The target is Protein MIX23 from Flustrina.

Target sequence: MSASINPEKENQNVELCSDYMKFQDLLDRQRKNDDIIINLINSTIPSIESFRKETNIQEKCKEIKENLDKSHKAREEAIKKCISYHAENTERLRKAKDVSDSSNERQARKAFSNAQIKLRSLQSELGVEEIVQERTRKVLHERCRAFF

Starting minibinder sequence: SREEERLLRRAARKAREVAELVRGDPALAYALEAAEFLEELIEDGDVDVDDAIMIARQMKRAAREGSRDEREYRRLARRIDAILEDLEAVRRRQ

Predicted starting complex, target first:
Amino acid sequence: MSASINPEKENQNVELCSDYMKFQDLLDRQRKNDDIIINLINSTIPSIESFRKETNIQEKCKEIKENLDKSHKAREEAIKKCISYHAENTERLRKAKDVSDSSNERQARKAFSNAQIKLRSLQSELGVEEIVQERTRKVLHERCRAFF
Amino acid sequence: SREEERLLRRAARKAREVAELVRGDPALAYALEAAEFLEELIEDGDVDVDDAIMIARQMKRAAREGSRDEREYRRLARRIDAILEDLEAVRRRQ
Repeated sequence: MSASINPEKENQNVELCSDYMKFQDLLDRQRKNDDIIINLINSTIPSIESFRKETNIQEKCKEIKENLDKSHKAREEAIKKCISYHAENTERLRKAKDVSDSSNERQARKAFSNAQIKLRSLQSELGVEEIVQERTRKVLHERCRAFF
Repeated sequence: SREEERLLRRAARKAREVAELVRGDPALAYALEAAEFLEELIEDGDVDVDDAIMIARQMKRAAREGSRDEREYRRLARRIDAILEDLEAVRRRQ
């Protein structure tokens, strides 16, 4: 029988997304992996097409693509998870603002505004992520396209 | 405080300078967006300094990923680090 909501999973989402500066640091570290992969492609896969037909090059291309796809999916999912977290938080705070009395109105408006700022920033992070992923994929496709 | 307001206004002017440097380059559009957002937020006068720092760090990341080469990035990063220095000084005074 399926249990109720997993409290440990809910706490992990809060810790991943609630400290946005820590999440930004995580993104920075993970995006450096794309630089490493680009260097790997350029150093191990020949630019001359006739040299790319060796079996060991085909295996390298497939391995790099599989690892890249997994890394990109995980990073994109993490950003989208945090967008959803902050979208829900923003909606909750919008409702609290709309029903606040005069004594709490300023605090409620500021909390809502701060949540909107975080959400807008995360949506921009997704845009930056798409630039990073497309750049890495183009390098891989150019060097390995015969095998995909 | 008056010193906090001075530092925030200085950060906003530096953000405007970054916006002007990156304007017109599609690869730096997200750096432009962050710079304009930061300036707007400070000018509105009720900014949470942690949010401002968050946006300035995003500006730096967007500049890193959108710059053509390391030289262009380092020029932008130096300016953005100066913004972060001002914002961190505001945070320390709070």

All structures and binding effects described here were predicted by computation, not measured in experiments.

The first candidate carried E33I in binder helix 2, where Glu33 had hydrogen-bonded to target Ser124. It ranked far worse than the starting design, which remained the reference, the best design so far. No reliable binding arrangement emerged, so the cause is uncertain, but isoleucine cannot make glutamate's polar contacts.

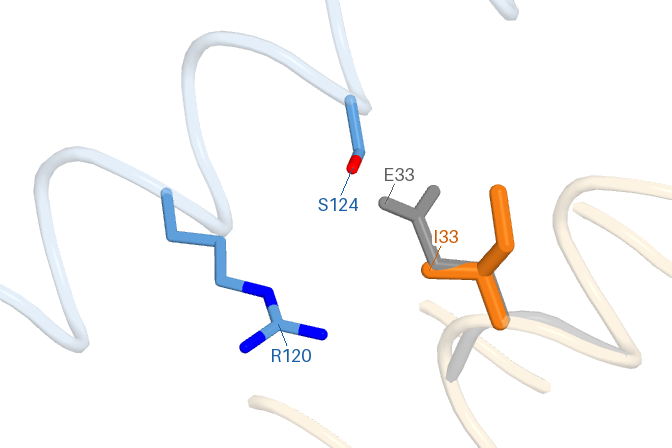
E33I laid onto the earlier pose near target Arg120 and Ser124, with the old side chain gray, the new one orange and target residues blue. These views use one predicted model apiece and draw its polar contacts as dashes; the description keeps to bonds found in a majority of the models.

A34M enlarged the binder's neighboring Ala34, which had no consistent contact with the target. This candidate ranked better and became the reference. Met34 only grazed target Arg120, Ser121 and Ser124, but other contacts changed: binder Glu33 traded target Ser124 for a salt bridge to Arg120, binder Asp51 traded target Lys118 for Asn114, and binder Gln58 gained a hydrogen bond to target Gln24. The benefit may therefore have been indirect.

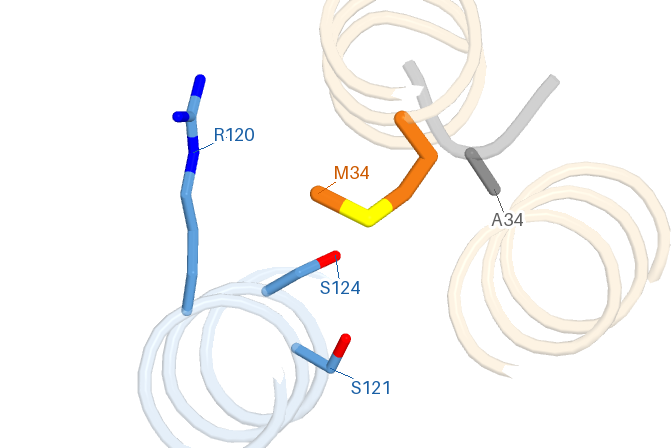
A34M with target Arg120, Ser121 and Ser124.

With Met34 carried forward, Y30L replaced a helix 2 tyrosine that lay against target Ser124, Gly127, Val128 and Ile131. The result ranked far worse. Leucine kept only Gly127 and Val128 as partners, suggesting that it lacked the reach or the polar tip suited to this patch.

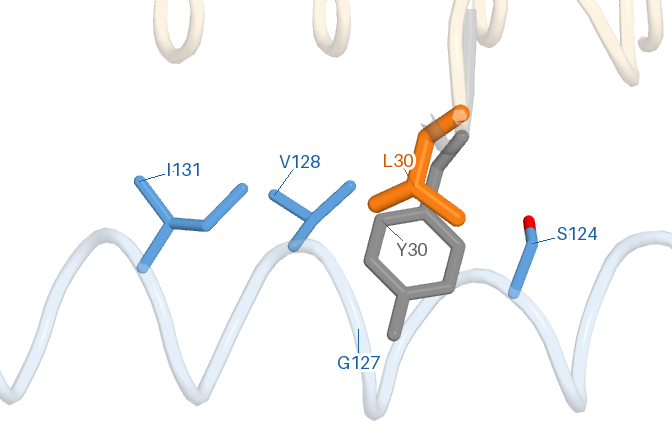
Y30L with target Ser124, Gly127, Val128 and Ile131.

In binder helix 3, E65R reversed the charge of a glutamate that rested on target Val128 and Val132 and held Arg135 through a salt bridge and a backbone hydrogen bond. It ranked far worse than the reference. The binder could not be placed with confidence, plausibly because attraction to target Arg135 had become repulsion.

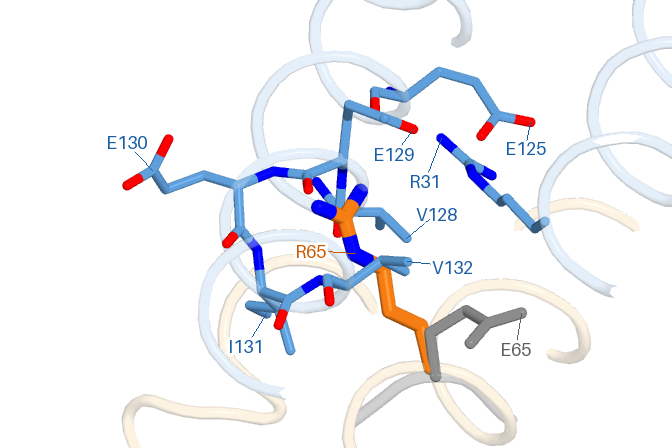
E65R laid onto the earlier pose, with target residues including Arg31, Glu125, Val128 and Val132.

R64E made the opposite reversal at binder Arg64, a salt-bridge partner of target Asp28. This too ranked far worse. The predicted complex was unreliable, though a carboxylate facing another carboxylate offers a likely explanation.

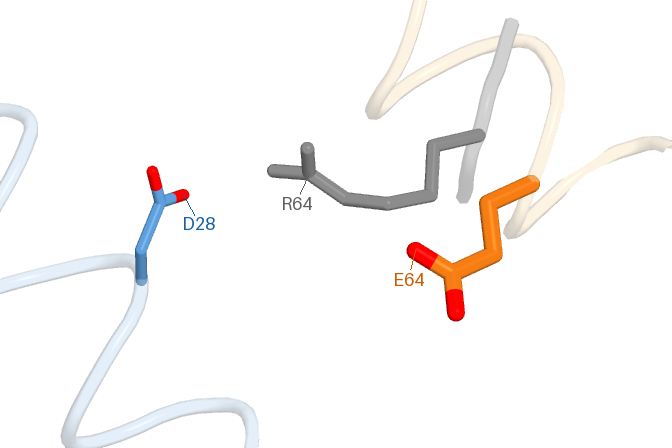
R64E with target Asp28.

The replacement D51S shortened a helix 3 aspartate that hydrogen-bonded to target Asn114 and leaned on Ile117. The candidate ranked worse. Serine still touched target Ile117 but no longer Asn114, which met binder Asp48 instead, and binder Gln58 lost its bond to target Gln24. Serine was probably too short to take over aspartate's polar role.

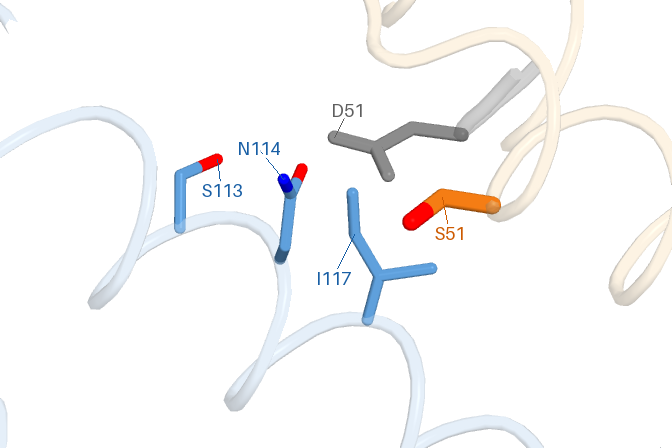
D51S with target Ser113, Asn114 and Ile117.

Q58R altered a helix 3 glutamine that hydrogen-bonded to target Gln24 and Ser124 and nestled against Ser121, Ser124 and Glu125. It ranked far worse. With no trustworthy arrangement to inspect, one can only infer that arginine fitted this closely surrounded site poorly, despite the acidic residue nearby.

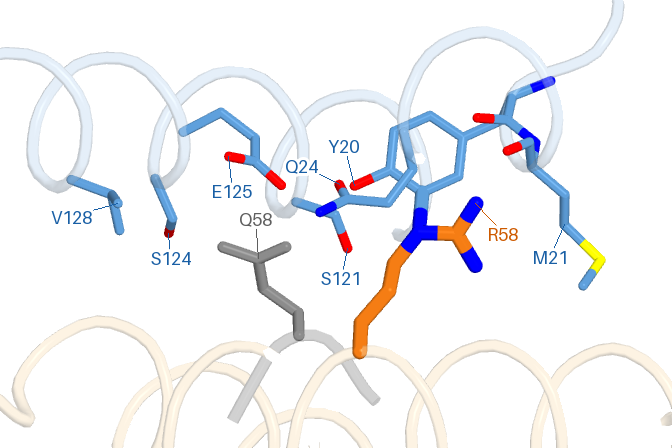
Q58R with target residues including Tyr20, Gln24, Ser121, Ser124 and Glu125.

Y30Q put glutamine in place of the binder tyrosine that covered target Ser124, Gly127, Val128 and Ile131. Ranking better, this candidate became the reference, and Gln30 was carried forward with Met34. Glutamine gave up target Ile131 but kept the other contacts and added a hydrogen bond to Ser124, while binder Gln58 gained one to target Glu125. The added polar bonding apparently outweighed the loss of the ring.

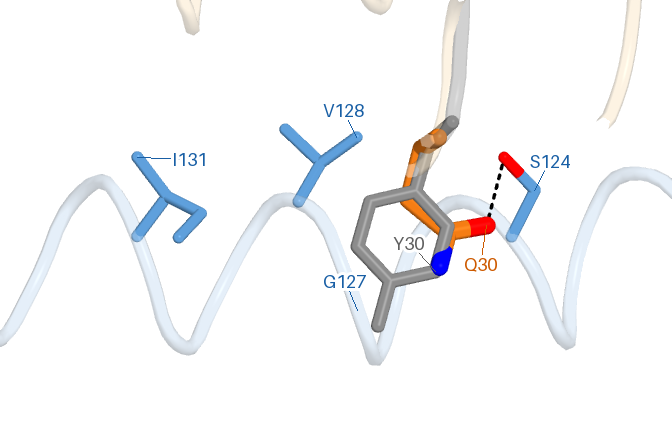
Y30Q with target Ser124, Gly127, Val128 and Ile131.

R61Q neutralized Arg61 of binder helix 3, which bridged target Asp28 and Glu125 and bonded to the backbone of Gln24, although it sat near the like-charged Arg31. The candidate ranked far worse. Glutamine merely brushed target Asp28, Arg31, Val128 and Val132, so it seemingly offered little in exchange for the salt bridges.

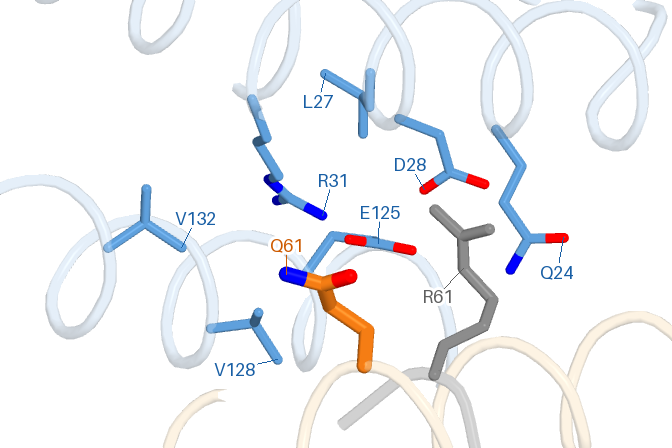
R61Q with target residues including Gln24, Asp28, Arg31 and Glu125.

In binder helix 2, F37I removed an aromatic ring lying against target Ile117 and Arg120. This replacement ranked far worse. Isoleucine reached the same residues, but the binder shifted, and its Gln30 and Asp51 lost their hydrogen bonds to target Ser124 and Ser113, respectively. The flat ring may have seated the helix in a way that a branched side chain could not.

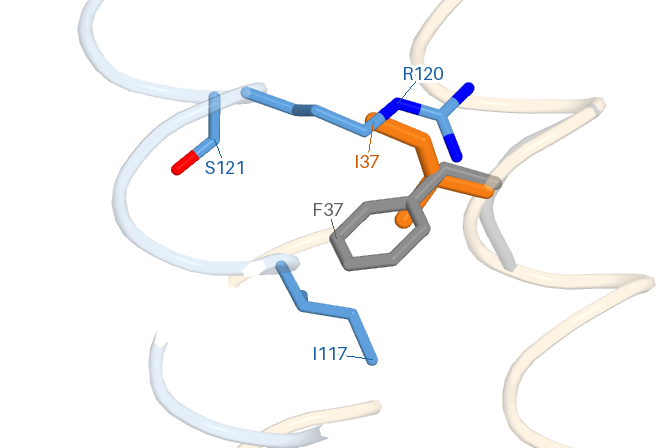
F37I with target Ile117, Arg120 and Ser121, the old binder laid onto the new pose.

E65V took the charge from binder Glu65, which contacted target Val128 and Val132, paired with Arg135 and lay near the acidic Asp28. It ranked worse. Valine preserved the nonpolar contacts and the backbone hydrogen bond, but not the salt bridge. That charge pair probably mattered, which would also explain why removing the charge cost less than reversing it.

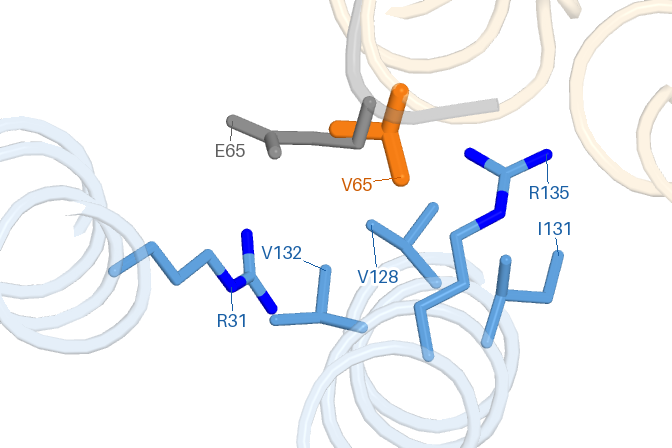
E65V with target Arg31, Val128, Ile131, Val132 and Arg135.

F37S exchanged the binder ring resting on target Ile117 and Arg120 for a small polar group. Against the reference, it ranked far worse. Serine hydrogen-bonded to target Arg120, but the binder moved, and its positions 37, 51 and 54 all lost contact with target Ile117. Together with the isoleucine result, this pointed to a need for broad aromatic packing.

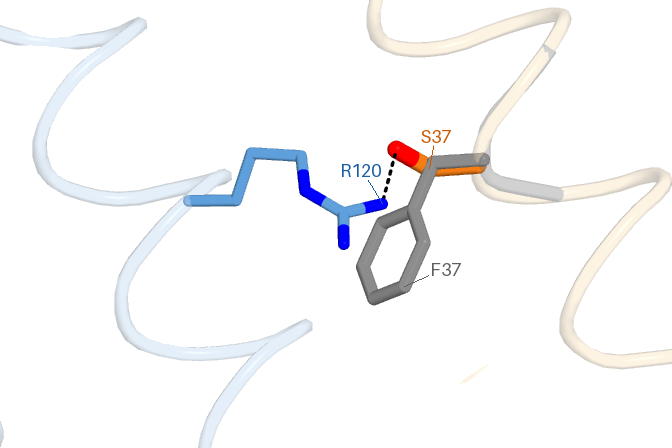
F37S with target Arg120, the old binder laid onto the new pose.

Q58Y introduced a ring at binder Gln58, by now hydrogen-bonded to target Gln24, Ser124 and Glu125. The candidate ranked far worse. Tyrosine bonded to target Tyr20 and pressed against Gln24, Ser121 and Glu125, but glutamine's hydrogen bonds disappeared, as did the one from binder Gln30 to target Ser124. Its bulk likely disrupted the polar network.

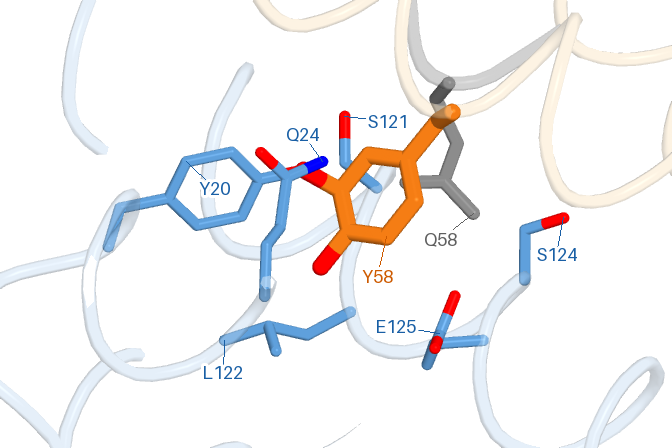
Q58Y with target residues including Tyr20, Gln24, Ser121, Ser124 and Glu125.

R64A trimmed away a binder arginine paired with target Asp28. The outcome was a far worse ranking. Alanine made no lasting target contact, and binder Gln58 parted from target Ser124. Because alanine brings no repelling charge, the salt bridge itself appeared to be important.

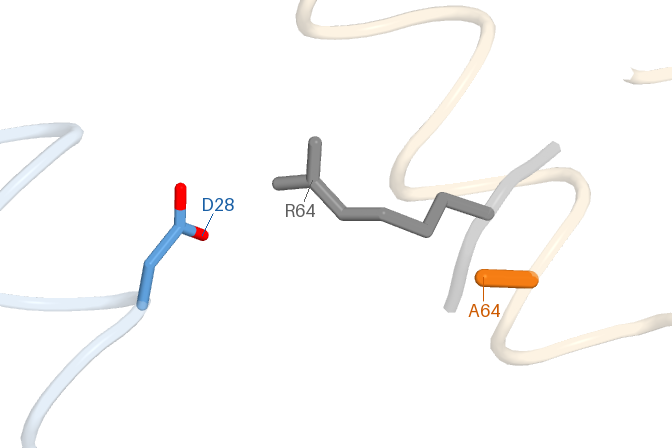
R64A with target Asp28.

Q30M placed a nonpolar chain of similar length where binder Gln30 bonded to target Ser124 and touched Gly127 and Val128. It ranked far worse. Methionine only skimmed target Ser124 and Val128, while binder Met54 and Ile55 came away from target Ile117. Since both glutamine and tyrosine had outranked a nonpolar substitute, a polar tip seemed to matter more than length alone.

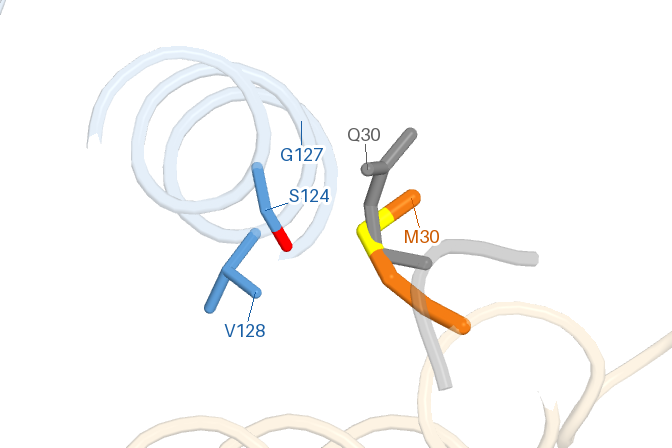
Q30M with target Ser124, Gly127 and Val128.

With Q58D, a shorter acid replaced the binder amide that linked target Gln24, Ser124 and Glu125. This candidate also ranked far worse. Aspartate bonded instead to target Tyr20 and Ser121 and brought its negative charge close to Glu125. Repulsion may have contributed, but the arginine and tyrosine results suggested a broader need for glutamine's size and neutral amide.

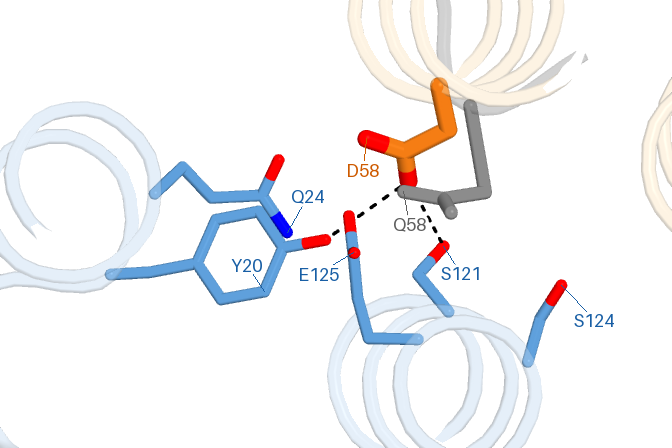
Q58D with target Tyr20, Gln24, Ser121, Ser124 and Glu125.

R61L substituted a hydrophobic residue for the binder arginine that engaged target Gln24, Asp28 and Glu125. It ranked worse than the reference. Leucine settled against target Arg31, Val128 and Val132 as the binder shifted, separating binder Gln30 from target Ser124. The new packing may have partly offset the lost salt bridges, which would account for a smaller penalty than with glutamine.

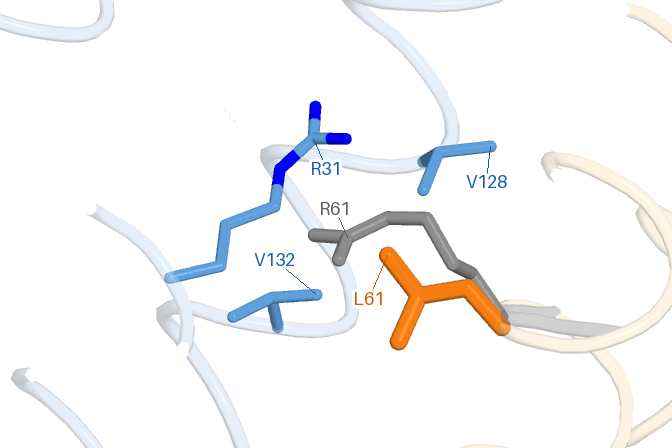
R61L with target Arg31, Val128 and Val132, the old binder laid onto the new pose.

The best design overall was A34M/Y30Q, which ranked far better than the starting design and had a confidently predicted interface.

Final sequence: SREEERLLRRAARKAREVAELVRGDPALAQALEMAEFLEELIEDGDVDVDDAIMIARQMKRAAREGSRDEREYRRLARRIDAILEDLEAVRRRQ

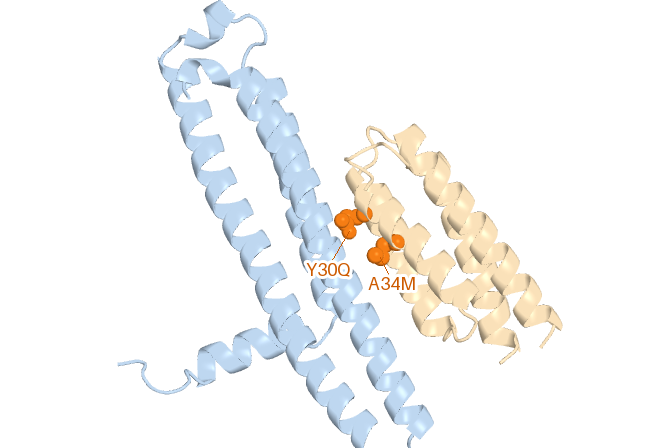
The final complex, with the target pale blue, the binder pale orange and the side chains changed by A34M/Y30Q as orange spheres.

For this target, the predictions favored a nonpolar core accompanied by closely matched polar groups. Binder Phe37, Met54 and Ile55 gathered around target Ile117, although only Phe37 was varied, and it was preferred to both branched and small substitutes. Methionine was favored over alanine at binder position 34, beside target Arg120. Around target Ser124, the preferred residues were glutamines at binder positions 30 and 58, whose amides can both donate and accept hydrogen bonds. Aspartate suited binder position 51, near target Ser113 and Asn114.

The predictions also favored complementary charges: binder Arg61 and Arg64 facing target Asp28, with Arg61 also reaching target Glu125, and binder Glu33 and Glu65 facing target Arg120 and Arg135, respectively. The changes to avoid were removing or reversing these charges, placing a purely nonpolar side chain at position 30, giving up the ring at 37, and putting a bulkier or charged residue at 58.